# Interface edits in a minibinder against a chorismate mutase

The target is the intracellular chorismate mutase from Clostridiaceae.

Target sequence: MNKLDELRDEIDKLDTEILSLLEKRFAACKGVGEYKLENELPILNEEREQQVIEKILKKIKDPYYSDYIKQIFITIMDESKKLQKNL

Starting binder sequence: SDDDVDDLLLLFLEDLVYDLDDAAGASGSDKTAKVVKALESIVDKFEKNEIDADEAFDKFMKALKK

Predicted structure:
Amino acid sequence: MNKLDELRDEIDKLDTEILSLLEKRFAACKGVGEYKLENELPILNEEREQQVIEKILKKIKDPYYSDYIKQIFITIMDESKKLQKNL
Amino acid sequence: SDDDVDDLLLLFLEDLVYDLDDAAGASGSDKTAKVVKALESIVDKFEKNEIDADEAFDKFMKALKK
Repeated sequence: MNKLDELRDEIDKLDTEILSLLEKRFAACKGVGEYKLENELPILNEEREQQVIEKILKKIKDPYYSDYIKQIFITIMDESKKLQKNL
Repeated sequence: SDDDVDDLLLLFLEDLVYDLDDAAGASGSDKTAKVVKALESIVDKFEKNEIDADEAFDKFMKALKK
């Protein structure tokens, strides 16, 4: 196996981990949304979403990635809202 | 790394607990307040490494169904 194939295998492993975490994250968002629906609880505001983004950005070790990661998490949270709206 | 993945999962579960706790307070739901306390216990055990990420997630999801 050459050096390029080894890098491709490493990326595939990383993508598999990302997929697993995303599925767990969406399942938990769906679970909370279903709980709220079943218990007639209000869906509350987006101020906490900004606070979550700020906490994530503080955990970034290499600031070169900050803008890329910020946009990814904004998208994840937007898709989580769509998931909950479709319940 | 595994520590970084666990840190992000912890942050995410804490956010969901805060979200549900705010909804419980807004509605005055004693039932939901008890569920929030159960979720807080699960998250605390995960933070202290008393349970791993898979167990924490499984227990979290089960607690939401009660």

All structures and effects on binding are computed predictions, presumably reasonable but not measured.

## Variant 1

When p.Thr32Met + p.Leu64Ile is introduced, the predicted complex is weaker than that of the starting design, which is retained. Binder Met32 still lies against target Tyr35 and Leu41 and reaches Asn39, but lacks the hydroxyl that hydrogen-bonded to Tyr35. Binder Ile64 keeps target Gly31 and Val32 while losing Tyr35, and binder Lys31 loses its hydrogen bond to Asn39. A poorer fit around Tyr35 may be responsible.

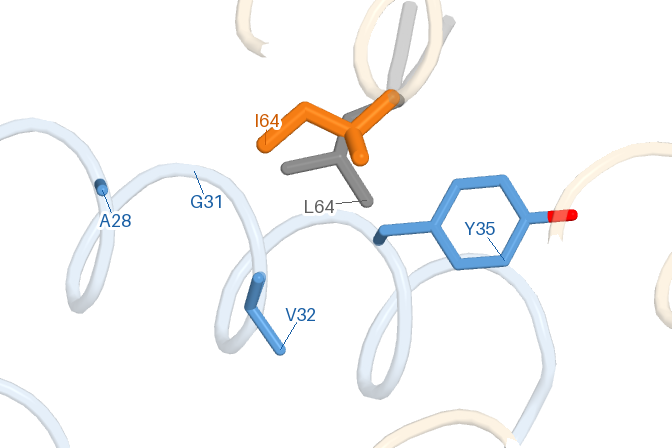
The p.Leu64Ile edit, with the old side chain gray, the new one orange, and target Ala28, Gly31, Val32 and Tyr35 blue. The close-ups each come from a single predicted structure, whose polar contacts are dashed; the text counts only contacts that most of the models share.

## Variant 2

If the binder takes on p.Leu11Phe + p.Phe57Ile, its engagement with the target will likely be preserved. The larger Phe11 adds target Val52 to its contacts with Lys55, Ile56 and Lys59, while binder Ile57 rests on target Lys24 as phenylalanine did. Binder Met61 gains target Gly31, but binder Asp15 loses its salt bridge to target Arg48. These changes may offset one another, and neither edit is kept.

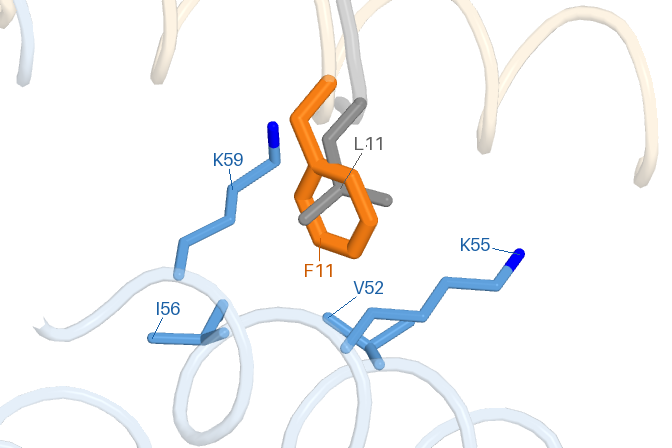
The p.Leu11Phe edit beside target Val52, Lys55, Ile56 and Lys59.

## Variant 3

According to the prediction, p.Asp15His + p.Val35Thr + p.Ala38Glu + p.Asn49Gly makes the binder no better or worse at holding the target. His15 touches target Arg48 and Val52 without aspartate's polar bonds to Arg48. The hydrogen bond to target Tyr35 passes from binder Thr32 to Thr35, and binder positions 38 and 49 make no lasting contact. The charge at position 15 thus appears dispensable. The starting design stays.

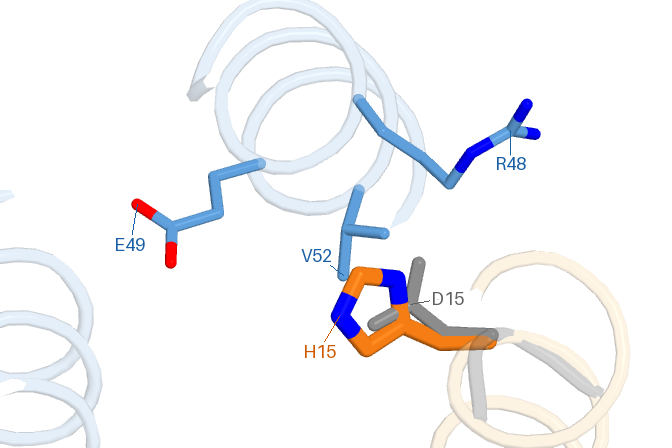
The p.Asp15His edit with target Arg48, Glu49 and Val52.

## Variant 4

Under p.Leu16Phe + p.Lys31Tyr + p.Val35Glu + p.Phe57Arg, predicted affinity goes down sharply, and the edits are dropped. The binder cannot be placed reliably, so only the former contacts offer clues. Phenylalanine may crowd the site where Leu16 met target Ala28 and Val32, while binder Arg57 would bring a positive charge near target Lys24.

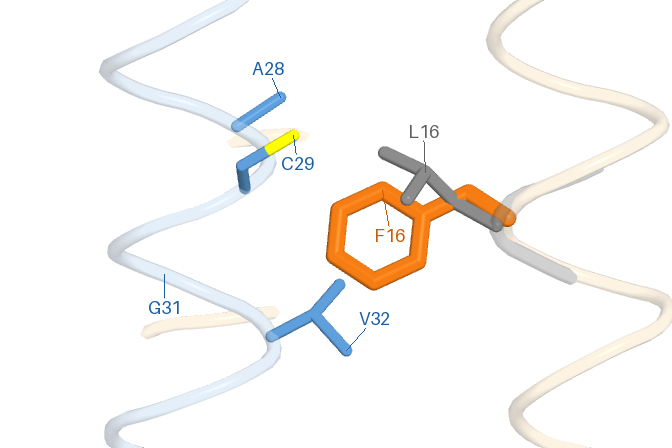
The p.Leu16Phe edit, superimposed on the earlier design's pose, with target Ala28, Cys29, Gly31 and Val32.

## Variant 5

When p.Val5Ala + p.Lys62Glu is introduced, the modelled complex is about as tight as before. The shorter Ala5 gives up valine's contact with target Leu21, and binder position 62 has no steady partner with either charge. The Val5 contact therefore seems to contribute little. Neither edit is carried forward.

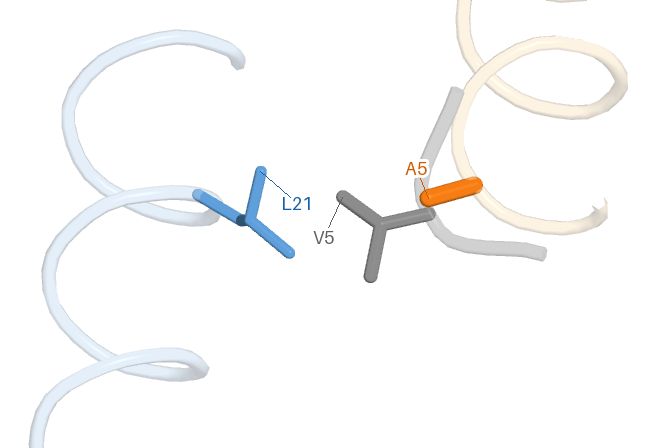
The p.Val5Ala edit near target Leu21.

## Variant 6

If the binder takes on p.Ala23Gly + p.Phe57Ile, its engagement will likely be impaired. Without alanine's methyl group, position 23 only grazes target loop residues Leu41 and Pro42, and binder Thr32 also loses Leu41. Binder Ile57 keeps target Lys24 and was tolerated in variant 2. Glycine, which removes packing surface and tends to destabilize helices, is thus the likelier cause. The starting design remains in place.

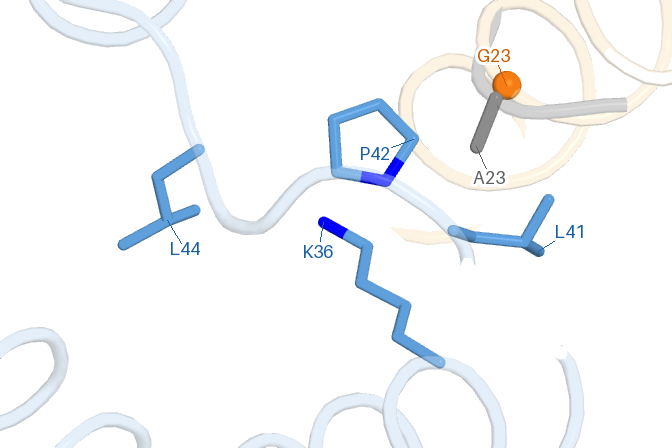
The p.Ala23Gly edit with target Lys36, Leu41, Pro42 and Leu44.

## Variant 7

According to the prediction, p.Ala26Tyr + p.Ser29Met makes the binder worse at holding the target, and it is not kept. Tyr26 settles against target Pro42, whereas binder Met29 only brushes target Asn39. Binder Leu11, Lys31 and Thr32 lose their respective contacts with target Ile56, Asn39 and Leu41. Added bulk beside the target loop may displace more than it contributes.

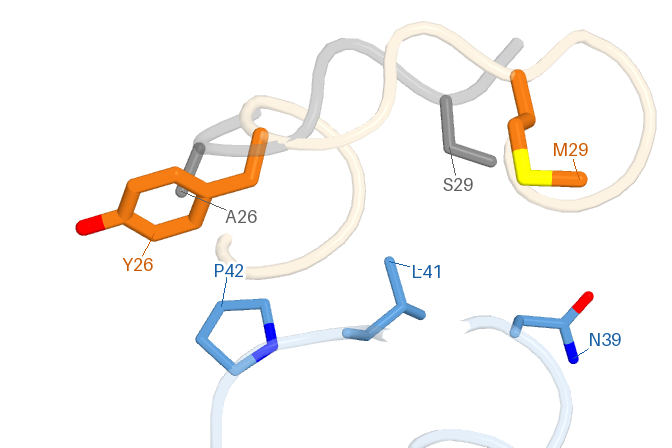
The p.Ala26Tyr + p.Ser29Met edits beside target Asn39, Leu41 and Pro42.

## Variant 8

Under p.Ala23Ser + p.Phe57His, predicted affinity goes up, making this the best design so far. Ser23 retains alanine's packing against target Leu41 and Pro42 and adds hydrogen bonds to Lys36 and the Pro42 backbone. Binder His57 likewise stays against target Lys24 while bonding to its backbone. Both edits add polar bonds with little change in size, a plausible source of the gain, although their shares cannot be separated.

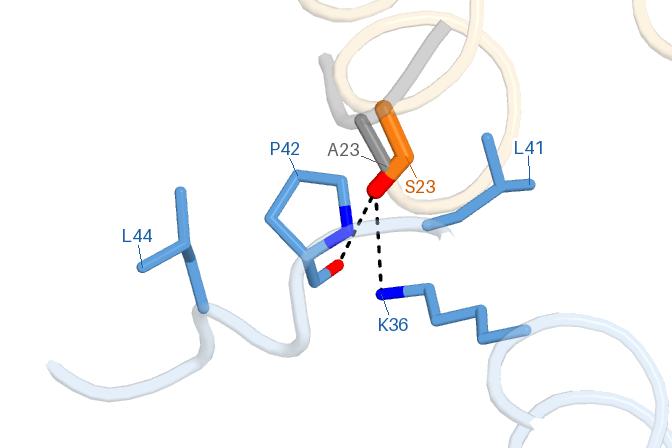
The p.Ala23Ser edit with target Lys36, Leu41, Pro42 and Leu44.

## Variant 9

When p.Asp4Gln + p.Ser23Val + p.Ser27Tyr + p.Met61Glu is introduced, the predicted complex is much weaker than that of variant 8, which is retained. Neutral Gln4 loses the salt bridge to target Lys61, and binder Val23 cannot make serine's hydrogen bonds. Charged Glu61 abandons methionine's nonpolar contacts with target Ala27 and Ala28. Together these losses apparently outweigh the new packing of binder Tyr27 against target Leu41 and Pro42.

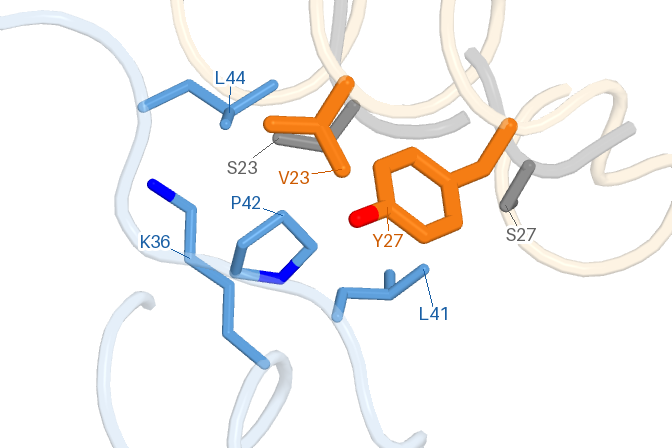
The p.Ser23Val + p.Ser27Tyr edits near target Lys36, Leu41, Pro42 and Leu44.

## Variant 10

If the binder takes on p.Tyr18Gly + p.Asp54Glu, its engagement will likely be enhanced, and both edits are carried forward. Gly18 gives up most of tyrosine's contact with target Arg48, while binder Glu54 maintains the salt bridge to target Lys24 with a longer side chain. The extra reach may suit that pairing, but the contacts do not clearly explain the gain.

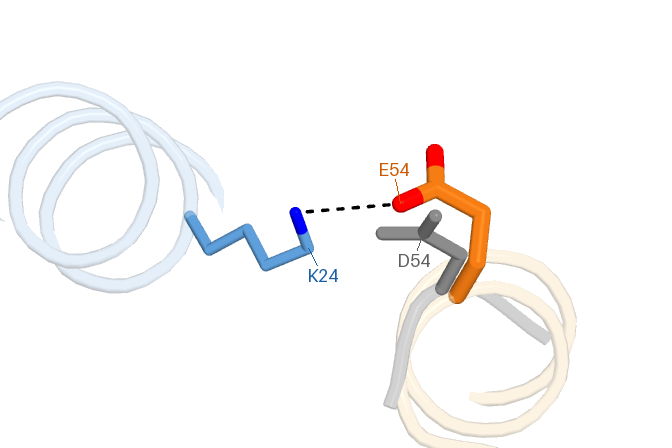
The p.Asp54Glu edit beside target Lys24.

## Variant 11

According to the prediction, p.Asp22Ile + p.His57Phe leaves the binder worse at holding the target than variant 10. Ile22 trades a salt bridge with target Arg48 for packing against Leu44 and Asn45. Binder Phe57 cannot hydrogen-bond to the backbone of target Lys24, which also loses its salt bridge with binder Glu54. The lost polar bonds probably matter more than the added packing, and the edits are discarded.

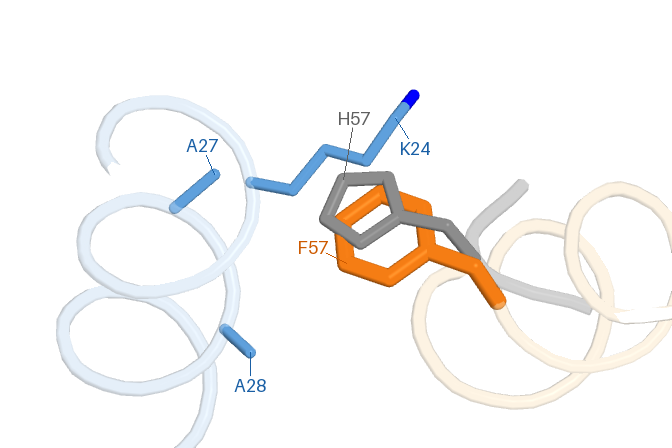
The p.His57Phe edit with target Lys24, Ala27 and Ala28.

## Variant 12

Under p.Leu9Met + p.Phe12Tyr + p.Leu13Arg + p.Met61Tyr, computed affinity falls steeply, so variant 10 stands. No dependable binding geometry emerges. Previously, binder Leu9 met target Leu21 and Lys24, binder Phe12 met target Arg25 and Phe73, and binder Met61 covered target Ala27 and Ala28. Larger or more polar side chains may disrupt this nonpolar binder face, though no single edit can be blamed.

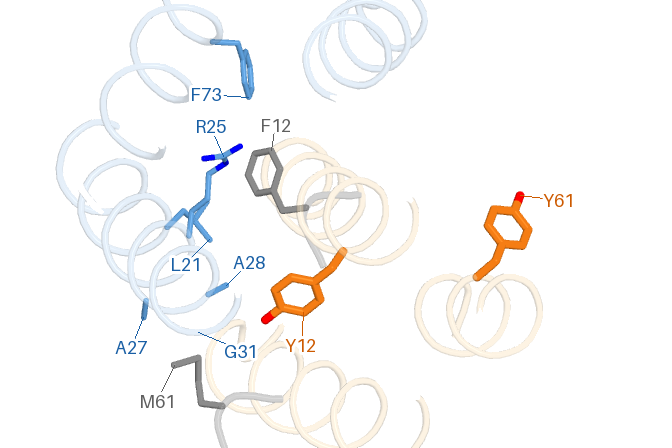
The p.Phe12Tyr + p.Met61Tyr edits with target Leu21, Arg25, Ala27, Ala28, Gly31 and Phe73.

## Variant 13

When p.Asp19Phe + p.Ser23Val is introduced, the predicted complex is essentially no different in strength. Phe19 exchanges a salt bridge with target Lys36 for broader packing across Arg48, Glu49, Val52 and Met77. Binder Val23 replaces serine's hydrogen bonds with nonpolar contacts to target Leu41, Pro42 and Leu44. Here packing seems to compensate for polar bonds without surpassing them, and variant 10 is retained.

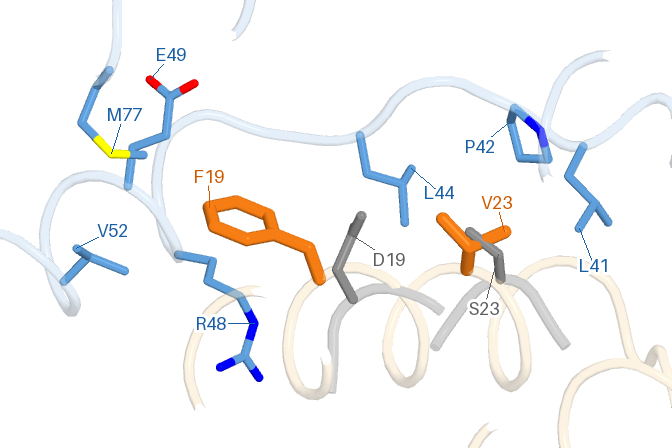
The p.Asp19Phe + p.Ser23Val edits among target Leu41, Pro42, Leu44, Arg48, Glu49, Val52 and Met77.

## Variant 14

If the binder takes on p.Leu11Val + p.Met61Trp, its engagement will likely be severely impaired. Val11 keeps leucine's contacts with target Lys55 and Lys59, whereas binder Trp61 holds target Ala27 but shifts from Ala28 to Gly31. Binder Leu9 and Glu54 lose their contacts with target Lys24, and binder Phe12 loses target Phe73. The bulky indole may pry the helices apart, although its effect is not isolated. Neither edit is kept.

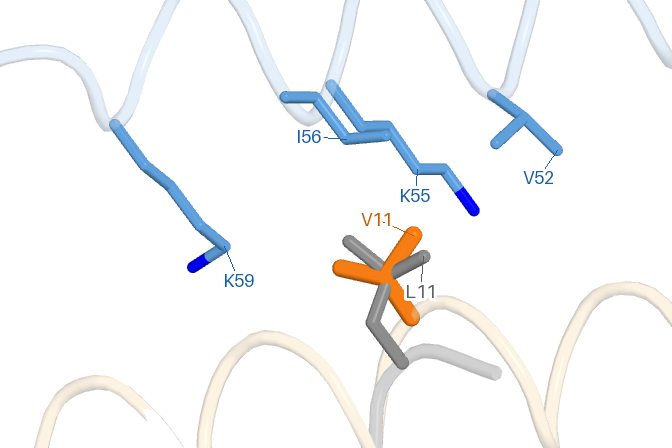
The p.Leu11Val edit beside target Val52, Lys55, Ile56 and Lys59.

## Variant 15

According to the prediction, p.Leu13Arg + p.Leu16Val weakens the binder's hold on the target, leaving variant 10 as the best design so far. The shorter Val16 retains target Ala28 and Val32 but no longer reaches Cys29. Binder Arg13 only skims target Lys24, whose backbone loses its hydrogen bond to binder His57. Both reduced packing and repulsion between like charges could contribute.

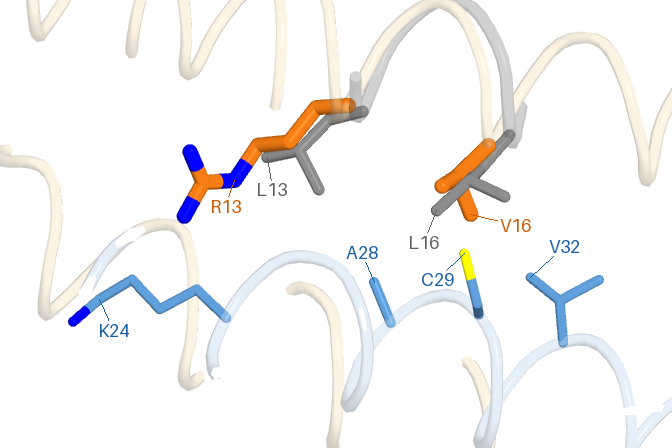
The p.Leu13Arg + p.Leu16Val edits with target Lys24, Ala28, Cys29 and Val32.

## Variant 16

Under p.Phe12Tyr + p.Gly18Asp, expected affinity goes down, and the edits are dropped. Tyr12 gains a hydrogen bond to the backbone of target Arg25 but loses Phe73. Binder Asp18, like glycine, hardly engages target Arg48. Binder Leu9, Leu16 and Phe60 also lose packing against the target helix, suggesting that accommodating the hydroxyl disturbs the surrounding fit.

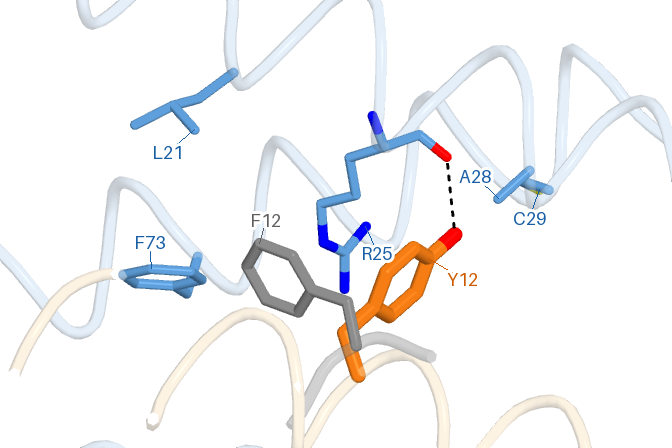
The p.Phe12Tyr edit among target Leu21, Arg25, Ala28, Cys29 and Phe73.

## Variant 17

When p.Asp15Thr + p.Asp30Glu + p.Thr32Ala + p.Lys66Arg is introduced, the predicted complex is tighter than that of variant 10, and all four edits are kept. Thr15 retains target Val52 but gives up the polar bonds to Arg48. Binder Ala32 stays against target Tyr35 and Leu41 without threonine's hydrogen bond. Binder Glu30 has no steady partner, and Arg66 only grazes target Tyr35. The lost bonds appear dispensable, but the contacts leave the improvement unexplained.

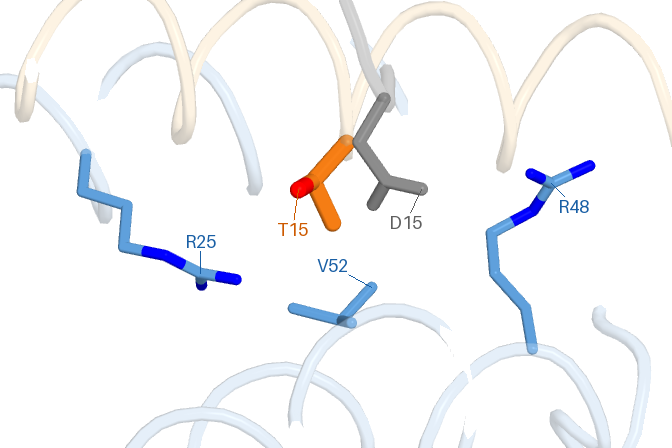
The p.Asp15Thr edit with target Arg25, Arg48 and Val52.

## Final design and target preferences

Variant 17 is the best design overall and is predicted to bind far better than the starting design. It combines the edits of variants 8, 10 and 17.

Final binder sequence: SDDDVDDLLLLFLETLVGDLDDSAGASGSEKAAKVVKALESIVDKFEKNEIDAEEAHDKFMKALKR

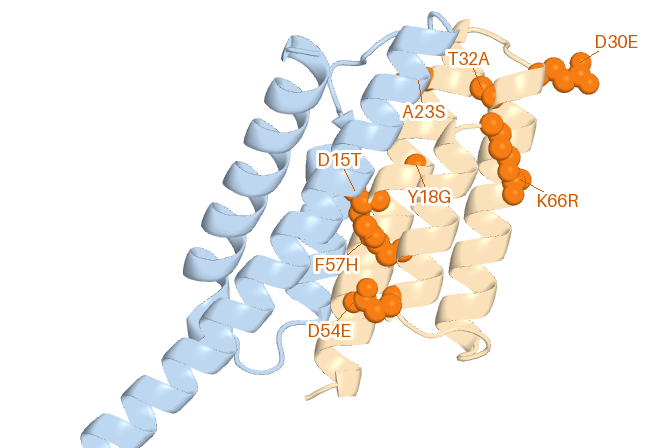
The final complex, with the target pale blue, the binder pale orange, and side chains that differ from the start as orange spheres.

The predictions favor a nonpolar core fitted closely to the target's helices. On the binder's first helix, Leu8, Leu9 and Phe12 gather around target Leu21, with Leu8 and Phe12 also reaching target Phe73. Binder Leu16 and Leu20 continue this surface over target Ala28, Cys29, Val32 and Tyr35. From the third helix, binder Phe60, Met61 and Leu64 cover target Ala27, Ala28, Gly31 and Val32.

Around that core, the favored design places acidic side chains opposite basic ones: binder Asp4, Asp19, Asp22 and Glu54 pair with target Lys61, Lys36, Arg48 and Lys24, respectively. Binder Ser23 and His57 combine packing with hydrogen bonds to the target backbone. Not every polar bond is needed, since Thr15 and Ala32 serve through packing alone, and nonpolar residues at binder positions 19 and 23 are tolerated together.

The predictions argue against bulk or charge in place of binder Met61, as every variant altering it fares far worse. They also disfavor Tyr12, Arg13, Gly23, valine or phenylalanine at position 16, and tyrosine at position 26 or 27 beside the target loop. Each of these binder edits occurs alongside others, so the individual preferences remain inferences.